Side-chain swaps in a nanobody against a Rhizobiaceae toxin

The target was a toxin from Rhizobiaceae: MKTLIFAPKATADIDHIYDYTDETWGYNQAEEYTFGIRDFCRALSLGERSGRKIDQIKRGYRALAYGSHFIVYRETPTTISIIRVLHQRMNIGGHL

The starting nanobody, numbered sequentially along its chain, was: DVQLVESGGGLVQAGGSLRLSCAASGFTFPVELAYWGRQAPGKGREWVSGIRWDTGSTAYAKSVKGRFTISRDNAKNTLYLQMNNLKPEDTALYYCARVVETGPEIFYWGQGTQVTVSS

The two are predicted to dock like this:
Amino acid sequence: MKTLIFAPKATADIDHIYDYTDETWGYNQAEEYTFGIRDFCRALSLGERSGRKIDQIKRGYRALAYGSHFIVYRETPTTISIIRVLHQRMNIGGHL
Amino acid sequence: DVQLVESGGGLVQAGGSLRLSCAASGFTFPVELAYWGRQAPGKGREWVSGIRWDTGSTAYAKSVKGRFTISRDNAKNTLYLQMNNLKPEDTALYYCARVVETGPEIFYWGQGTQVTVSS
């Protein structure tokens, strides 16, 4: 089991998703979806899921879809570092 | 050494109650958010309830609102879930989690406690 870390930009991404979801669908939906994002990242830390390599965009990075978003992360033998949580319509390369 | 340990699960008849506890040890940084999730066999993980540690503000999944109550005891570093009027569909492995601010946020979770509700 690896330590699951959210970089400051990933935390900000999740906060923006919370605010947008809250404004659009309400408080409970915002809590549920952002829980879902974090819990899905837990699956990476447990080795239950693995993202695809995106070395062509940025070397050493991986991505995996959850809901309407991509989870962009790095992996070491001891950590999963969540770098960004980007809407699927966004260009990943332009936001790294 | 950081740990979250759930307890209080068990077998209960429909309509019954259980109180889950999640004891934390080894934490030295502020907790921002704590919550309970659950996982039933063959299903994905489901958010149950969350609490903002500093304000005490709570939220609940629609399926449990009015029946479950989340709370925390800061002095004991413990999170609770009071579950009333339990239903067979509440049967699941219940786990707690925390979001901790250390600069980067770190996400911790427990291994869970089984709740089984018989009809």

All structures here came from computer models, and their binding effects were predicted rather than measured.

The first mutant had glutamate in place of Pro104, in the binder's CDR3, and this was predicted to impair binding. Both residues lay against target Ile5, but binder Val99 lost touch with target Arg38, and binder Glu105 with target Thr11. Proline's rigid ring may have held the loop in shape for its neighbours.

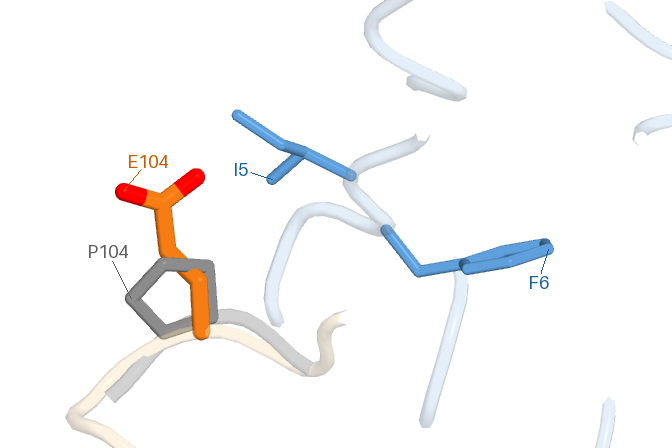
Glutamate in place of Pro104 is shown with target Ile5 and Phe6, the old side chain in gray, the new in orange and the target's residues in blue. Throughout, dashed lines are the polar contacts of just the one model drawn; the discussion ignores those that don't recur across predictions.

Threonine in place of Tyr35, in CDR1, was about neutral in the prediction. Tyrosine had rested on target Phe35, which the shorter threonine only grazed. Binder Tyr95 and Pro104 also lost contacts, so the tolerance was hard to explain. Tyrosine stayed.

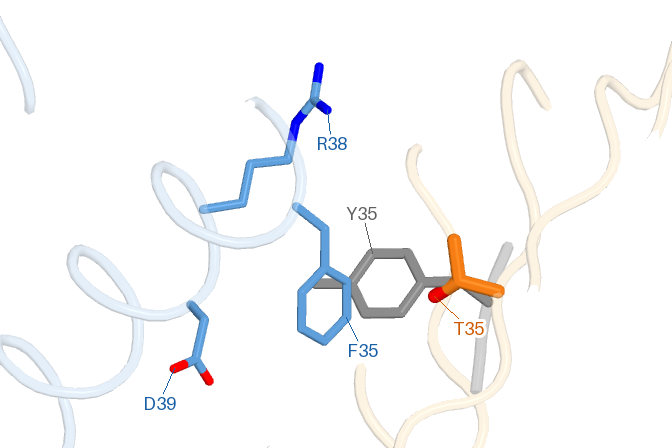
Threonine in place of Tyr35 is shown with target Phe35, Arg38 and Asp39.

The binder bearing leucine in place of Phe107, in CDR3, was predicted to engage the target more tightly than the start. Leucine kept the backbone hydrogen bond to target Leu4 and still nestled against Leu4 and Arg38, though no longer against Arg42. Binder Glu105 lost its salt bridge to target Arg38. These losses did not explain the gain, but perhaps a smaller hydrophobic side chain fitted more easily. This became the best design so far.

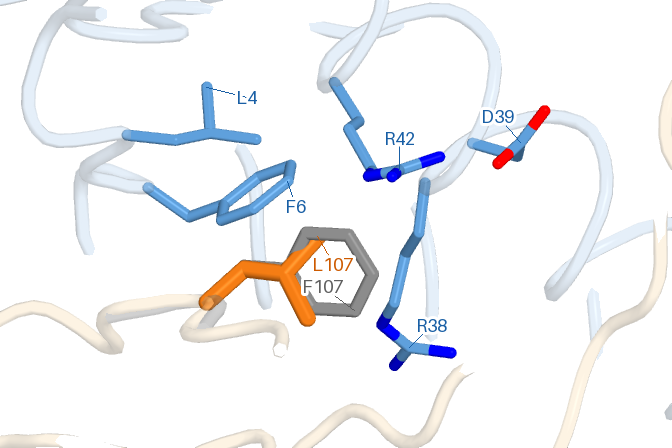
Leucine in place of Phe107 is shown with target Leu4, Arg38 and Arg42.

Tyrosine in place of Ser57, in CDR2, together with isoleucine in place of Leu107, reduced the predicted affinity. Serine's hydrogen bond to target Tyr27 gave way to simple packing. Isoleucine touched target Phe6 and Arg38 but left Leu4, giving up the backbone hydrogen bond. That broken pairing was a plausible cause, although neither swap was tested alone.

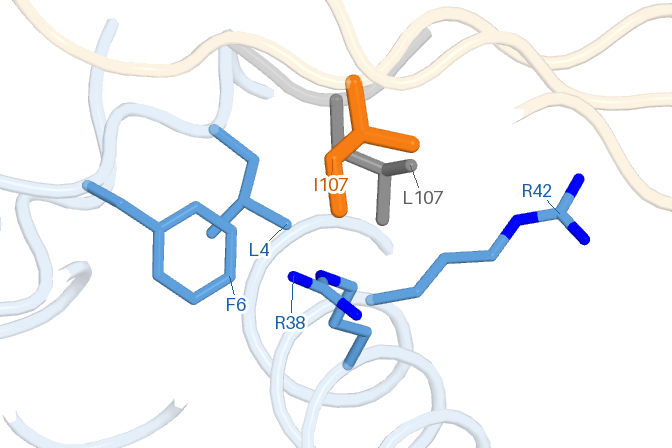
Isoleucine in place of Leu107 is shown with target Leu4, Phe6 and Arg38.

When introduced into the Leu107 design, glutamate in place of Pro104 greatly impaired predicted binding. Contact with target Ile5 survived. Binder Glu105 gained contact with target Phe6 and a salt bridge to Arg38, but again came away from Thr11, suggesting that proline helped to position it.

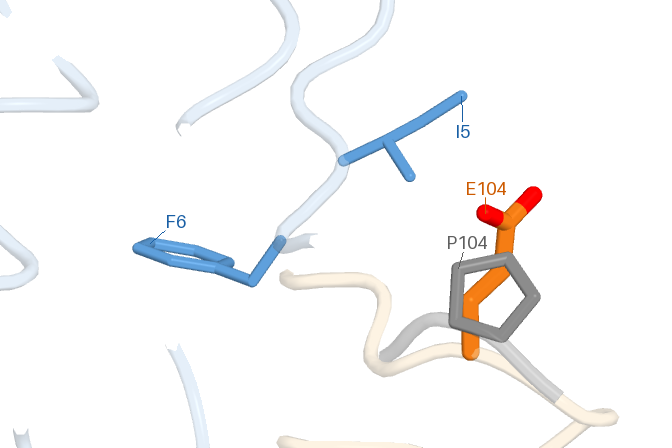
Glutamate in place of Pro104 is shown with target Ile5 and Phe6.

Glycine in place of Arg52, in CDR2, was computed to be strongly unfavorable. Arginine had formed a salt bridge with Glu31 on a target helix, which glycine cannot do. The mutant could not be placed reliably on the target, so blaming the missing charge remained an inference.

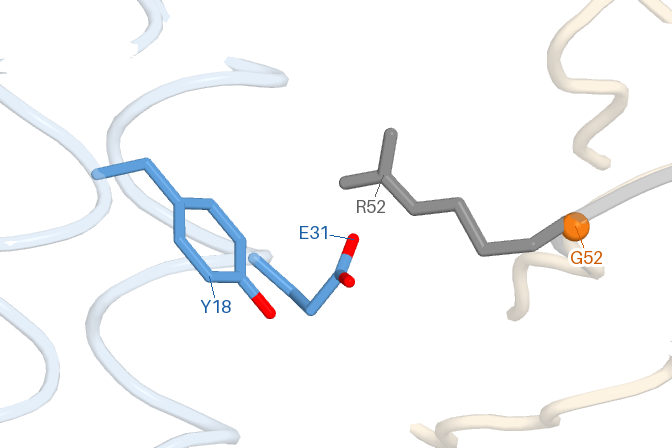
Glycine in place of Arg52 is overlaid on the earlier design's pose, with target Tyr18 and Glu31.

The mutant with glutamate in place of Leu33, in CDR1, and glycine in place of Ser57 was expected to bind far less tightly than the best design so far. Leucine had only brushed target Arg38, whereas glutamate brought a negative charge near target Glu31, whose salt bridge with binder Arg52 disappeared. Glycine still bonded to target Tyr27, through the backbone. Repulsion seemed a likely contributor, but the two effects could not be separated.

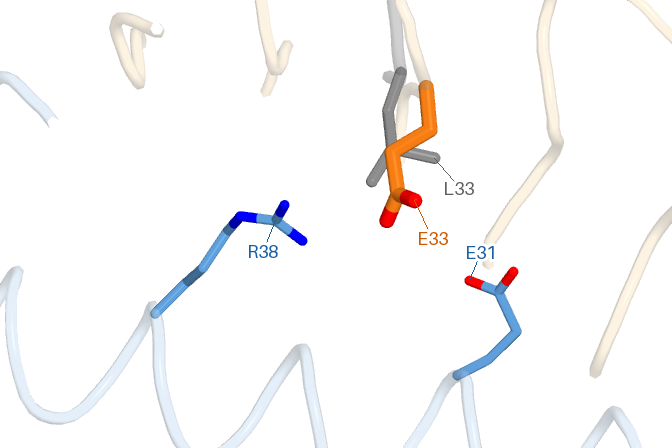
Glutamate in place of Leu33 is shown with target Glu31 and Arg38.

Serine in place of Leu33 sharply reduced the modelled affinity. Serine made no lasting contact with the target, and the bridge from binder Arg52 to target Glu31 vanished again, this time without any added charge. Leucine's bulk may therefore have supported Arg52, despite its own faint contact with the target.

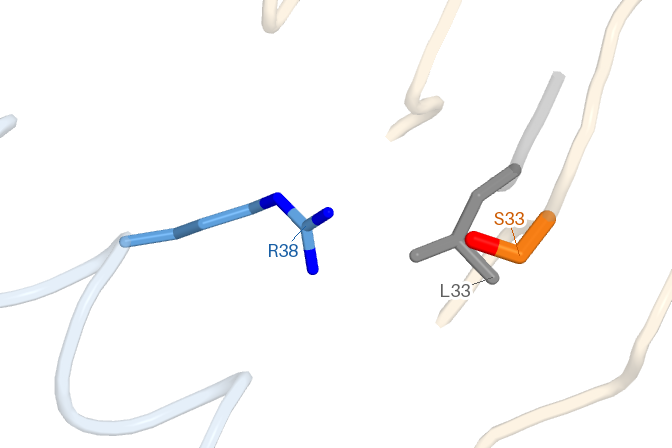
Serine in place of Leu33 is shown with target Arg38.

Putting phenylalanine in place of Pro104 was predicted to impair binding severely. The ring reached target Pro8 as well as Ile5, yet binder Glu105 once more slipped off target Thr11, toward Phe6 and Arg38. Extra contact apparently could not replace the loop shape that proline provided.

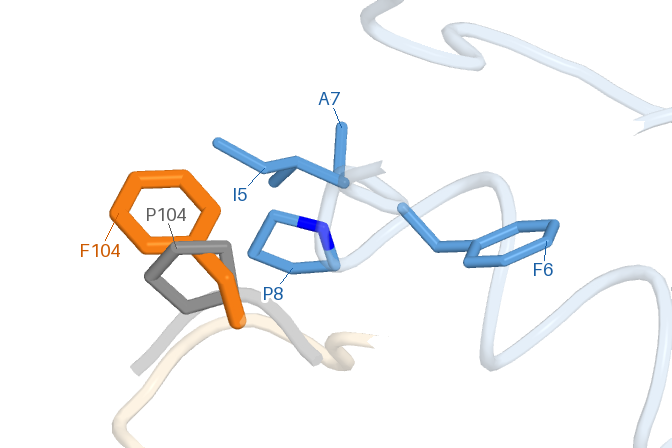
Phenylalanine in place of Pro104 is shown with target Ile5, Phe6, Ala7 and Pro8.

Tyrosine in place of Glu105 with glutamate in place of Leu107, both in CDR3, was highly unfavorable in the prediction. Tyrosine kept the backbone bond to target Phe6 but lacked glutamate's hydrogen bond to Thr11. The new Glu107 formed a salt bridge with target Arg38 while abandoning both the backbone bond and the hydrophobic contact with Leu4. Either swap could have contributed.

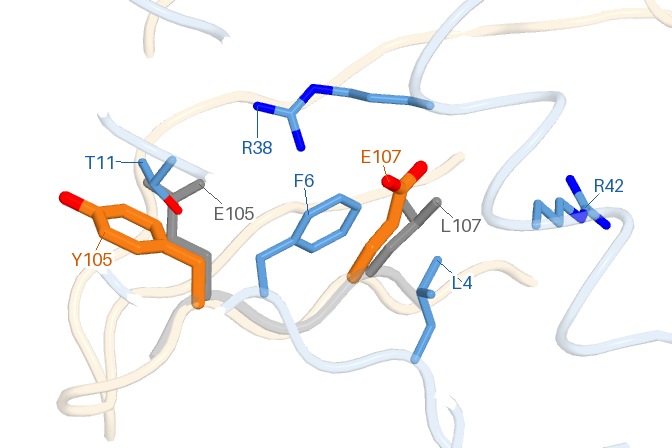
Tyrosine in place of Glu105 and glutamate in place of Leu107 are shown with target Leu4, Phe6, Thr11 and Arg38.

The binder carrying tyrosine in place of Glu105 and phenylalanine in place of Leu107 was predicted to hold the target much less tightly than the best design so far. Phenylalanine preserved the pairing with target Leu4 and leaned on Arg42 instead of Arg38. The hydrogen bond to target Thr11 was again missing, and binder Val99 parted from target Arg38.

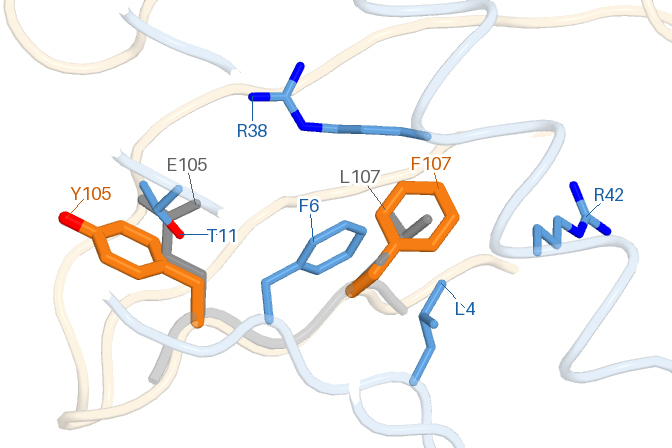
Tyrosine in place of Glu105 and phenylalanine in place of Leu107 are shown with target Leu4, Thr11, Arg38 and Arg42.

Tyrosine in place of Glu105, on its own, caused a large drop in computed affinity. This swap was thus damaging even with Leu107 intact. The backbone bond to target Phe6 and the contact with Thr11 remained, but the hydrogen bond to Thr11 did not. The site probably preferred a carboxylate to a bulky ring.

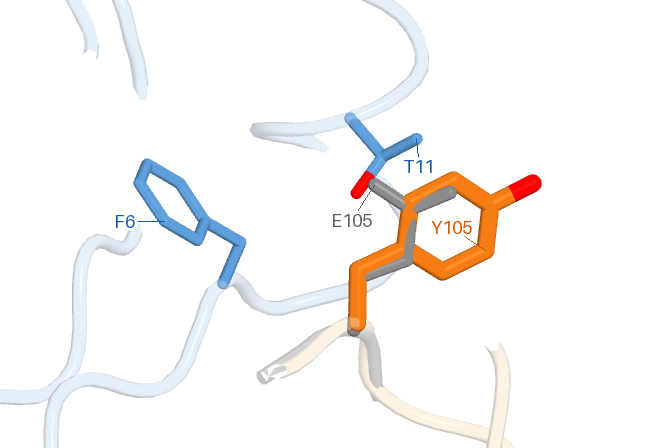
Tyrosine in place of Glu105 is shown with target Phe6 and Thr11.

Isoleucine in place of Glu105 impaired predicted binding, though less drastically. It kept the backbone bond and lay against target Phe6 and Thr11, but its side chain could not form a hydrogen bond. Binder Arg52 also came near the similarly charged target Arg38. Hydrophobic contact again seemed a poor substitute for glutamate's polar end.

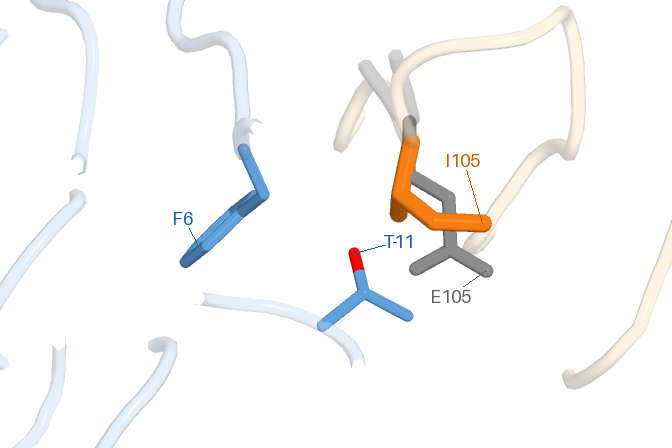
Isoleucine in place of Glu105 is shown with target Phe6 and Thr11.

Arginine in place of Asp54, in CDR2, with serine in place of Glu101, in CDR3, was predicted to be strongly favorable. Neither position touched the target consistently, before or after. Elsewhere, binder Leu33 settled against target Phe35 and Arg38, and binder Tyr35 gained a hydrogen bond to target Asp39. In the binder's framework, Arg45 let go of target Asp39, and Trp47 of target Glu31.

The effect was presumably indirect. A less negative binder may have suited the target helix bearing Glu31, Glu32 and Asp39, or the loops may have sat differently. Neither swap could be credited alone, and both joined Leu107 in the best design so far.

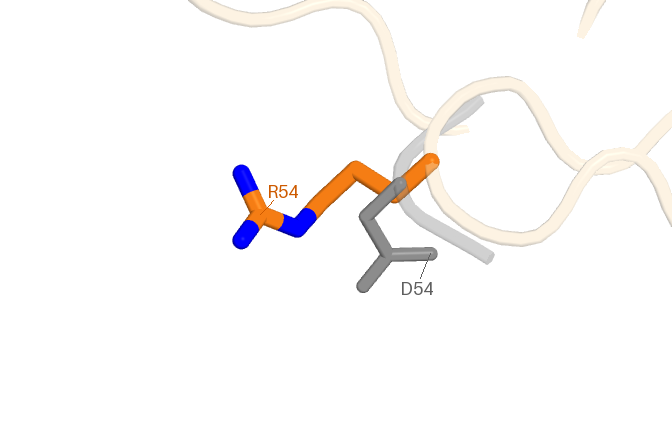
Arginine in place of Asp54 is shown with no target residue near enough to draw.

The mutant bearing tyrosine in place of Ala34, in CDR1, was expected to engage the target far less tightly than that design. Alanine had just skimmed target Phe35, and tyrosine found no stable contact. The newly gained contacts of binder Leu33 and Tyr35 disappeared, while those of Arg45 and Trp47 returned. The large ring may have disturbed its neighbours.

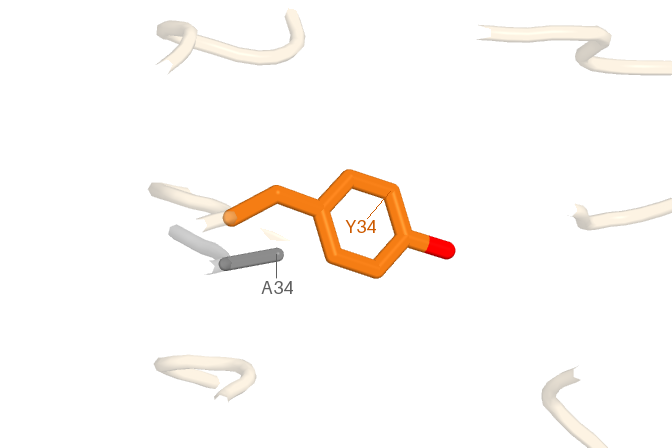
Tyrosine in place of Ala34 is shown with no target residue near enough to draw.

Isoleucine in place of Tyr35, with threonine in place of Ile106 in CDR3, lowered the predicted affinity. Ile35 still met target Phe35 but lost tyrosine's contact and hydrogen bond with target Asp39. Thr106 lost the light touch that isoleucine had on target Thr3, Leu4 and Ile5. The whole binder shifted, bringing its Glu32 near the negative target Asp15, so no single cause stood out.

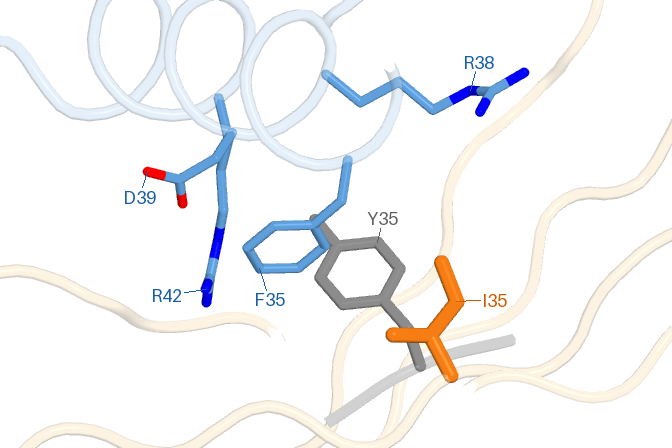
Isoleucine in place of Tyr35 is shown with target Phe35, Arg38, Asp39 and Arg42.

When introduced into the best design so far, tyrosine in place of Glu105 and phenylalanine in place of Leu107 greatly impaired modelled binding. The backbone bonds to target Phe6 and Leu4 held, but target Arg38 lost both its salt bridge with position 105 and its contact with position 107. Binder Leu33 also came away, and binder Tyr35 lost its hydrogen bond. Backbone pairing alone appeared insufficient.

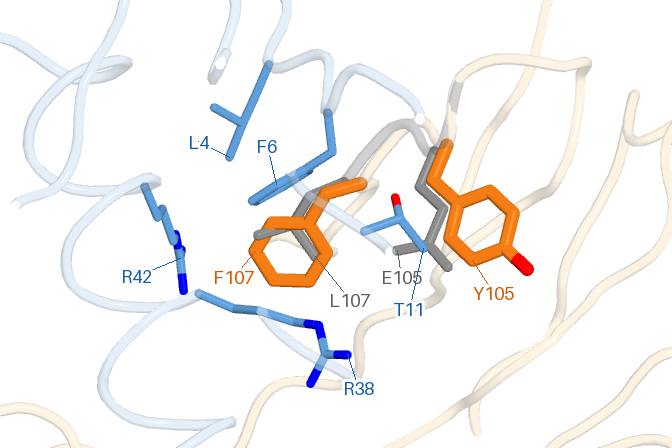
Tyrosine in place of Glu105 and phenylalanine in place of Leu107 are shown with target Leu4, Phe6, Thr11 and Arg38.

The best design overall carried Arg54, Ser101 and Leu107, and was predicted to bind far better than the start, with a confidently modelled interface: DVQLVESGGGLVQAGGSLRLSCAASGFTFPVELAYWGRQAPGKGREWVSGIRWRTGSTAYAKSVKGRFTISRDNAKNTLYLQMNNLKPEDTALYYCARVVSTGPEILYWGQGTQVTVSS

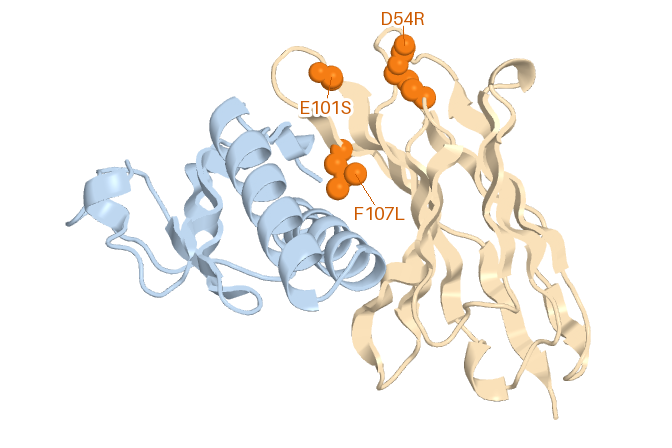
The final complex is shown with the target in pale blue, the binder in pale orange and the side chains that differ from the start as orange spheres.

For this target, the predictions favored a CDR3 that paired its backbone with target Leu4 and Phe6. That loop did best with rigid proline at 104, glutamate at 105 to reach target Thr11 and Arg38, and hydrophobic leucine at 107. Along the target helix, they favored binder Arg52 opposite Glu31, with leucine at binder position 33 and small alanine at 34. Binder Tyr35 met target Phe35 and Asp39, although threonine had been tolerated in the starting design. The binder's framework aromatics Trp47, Tyr95 and Trp109 also carried the interface, but were never varied.

The predictions also favored arginine at 54 together with serine at 101, replacing acidic residues outside the contact surface. They argued against replacing Pro104 or Glu105, removing Arg52, making position 33 polar or putting a large ring at 34, even when a swap brought a new contact.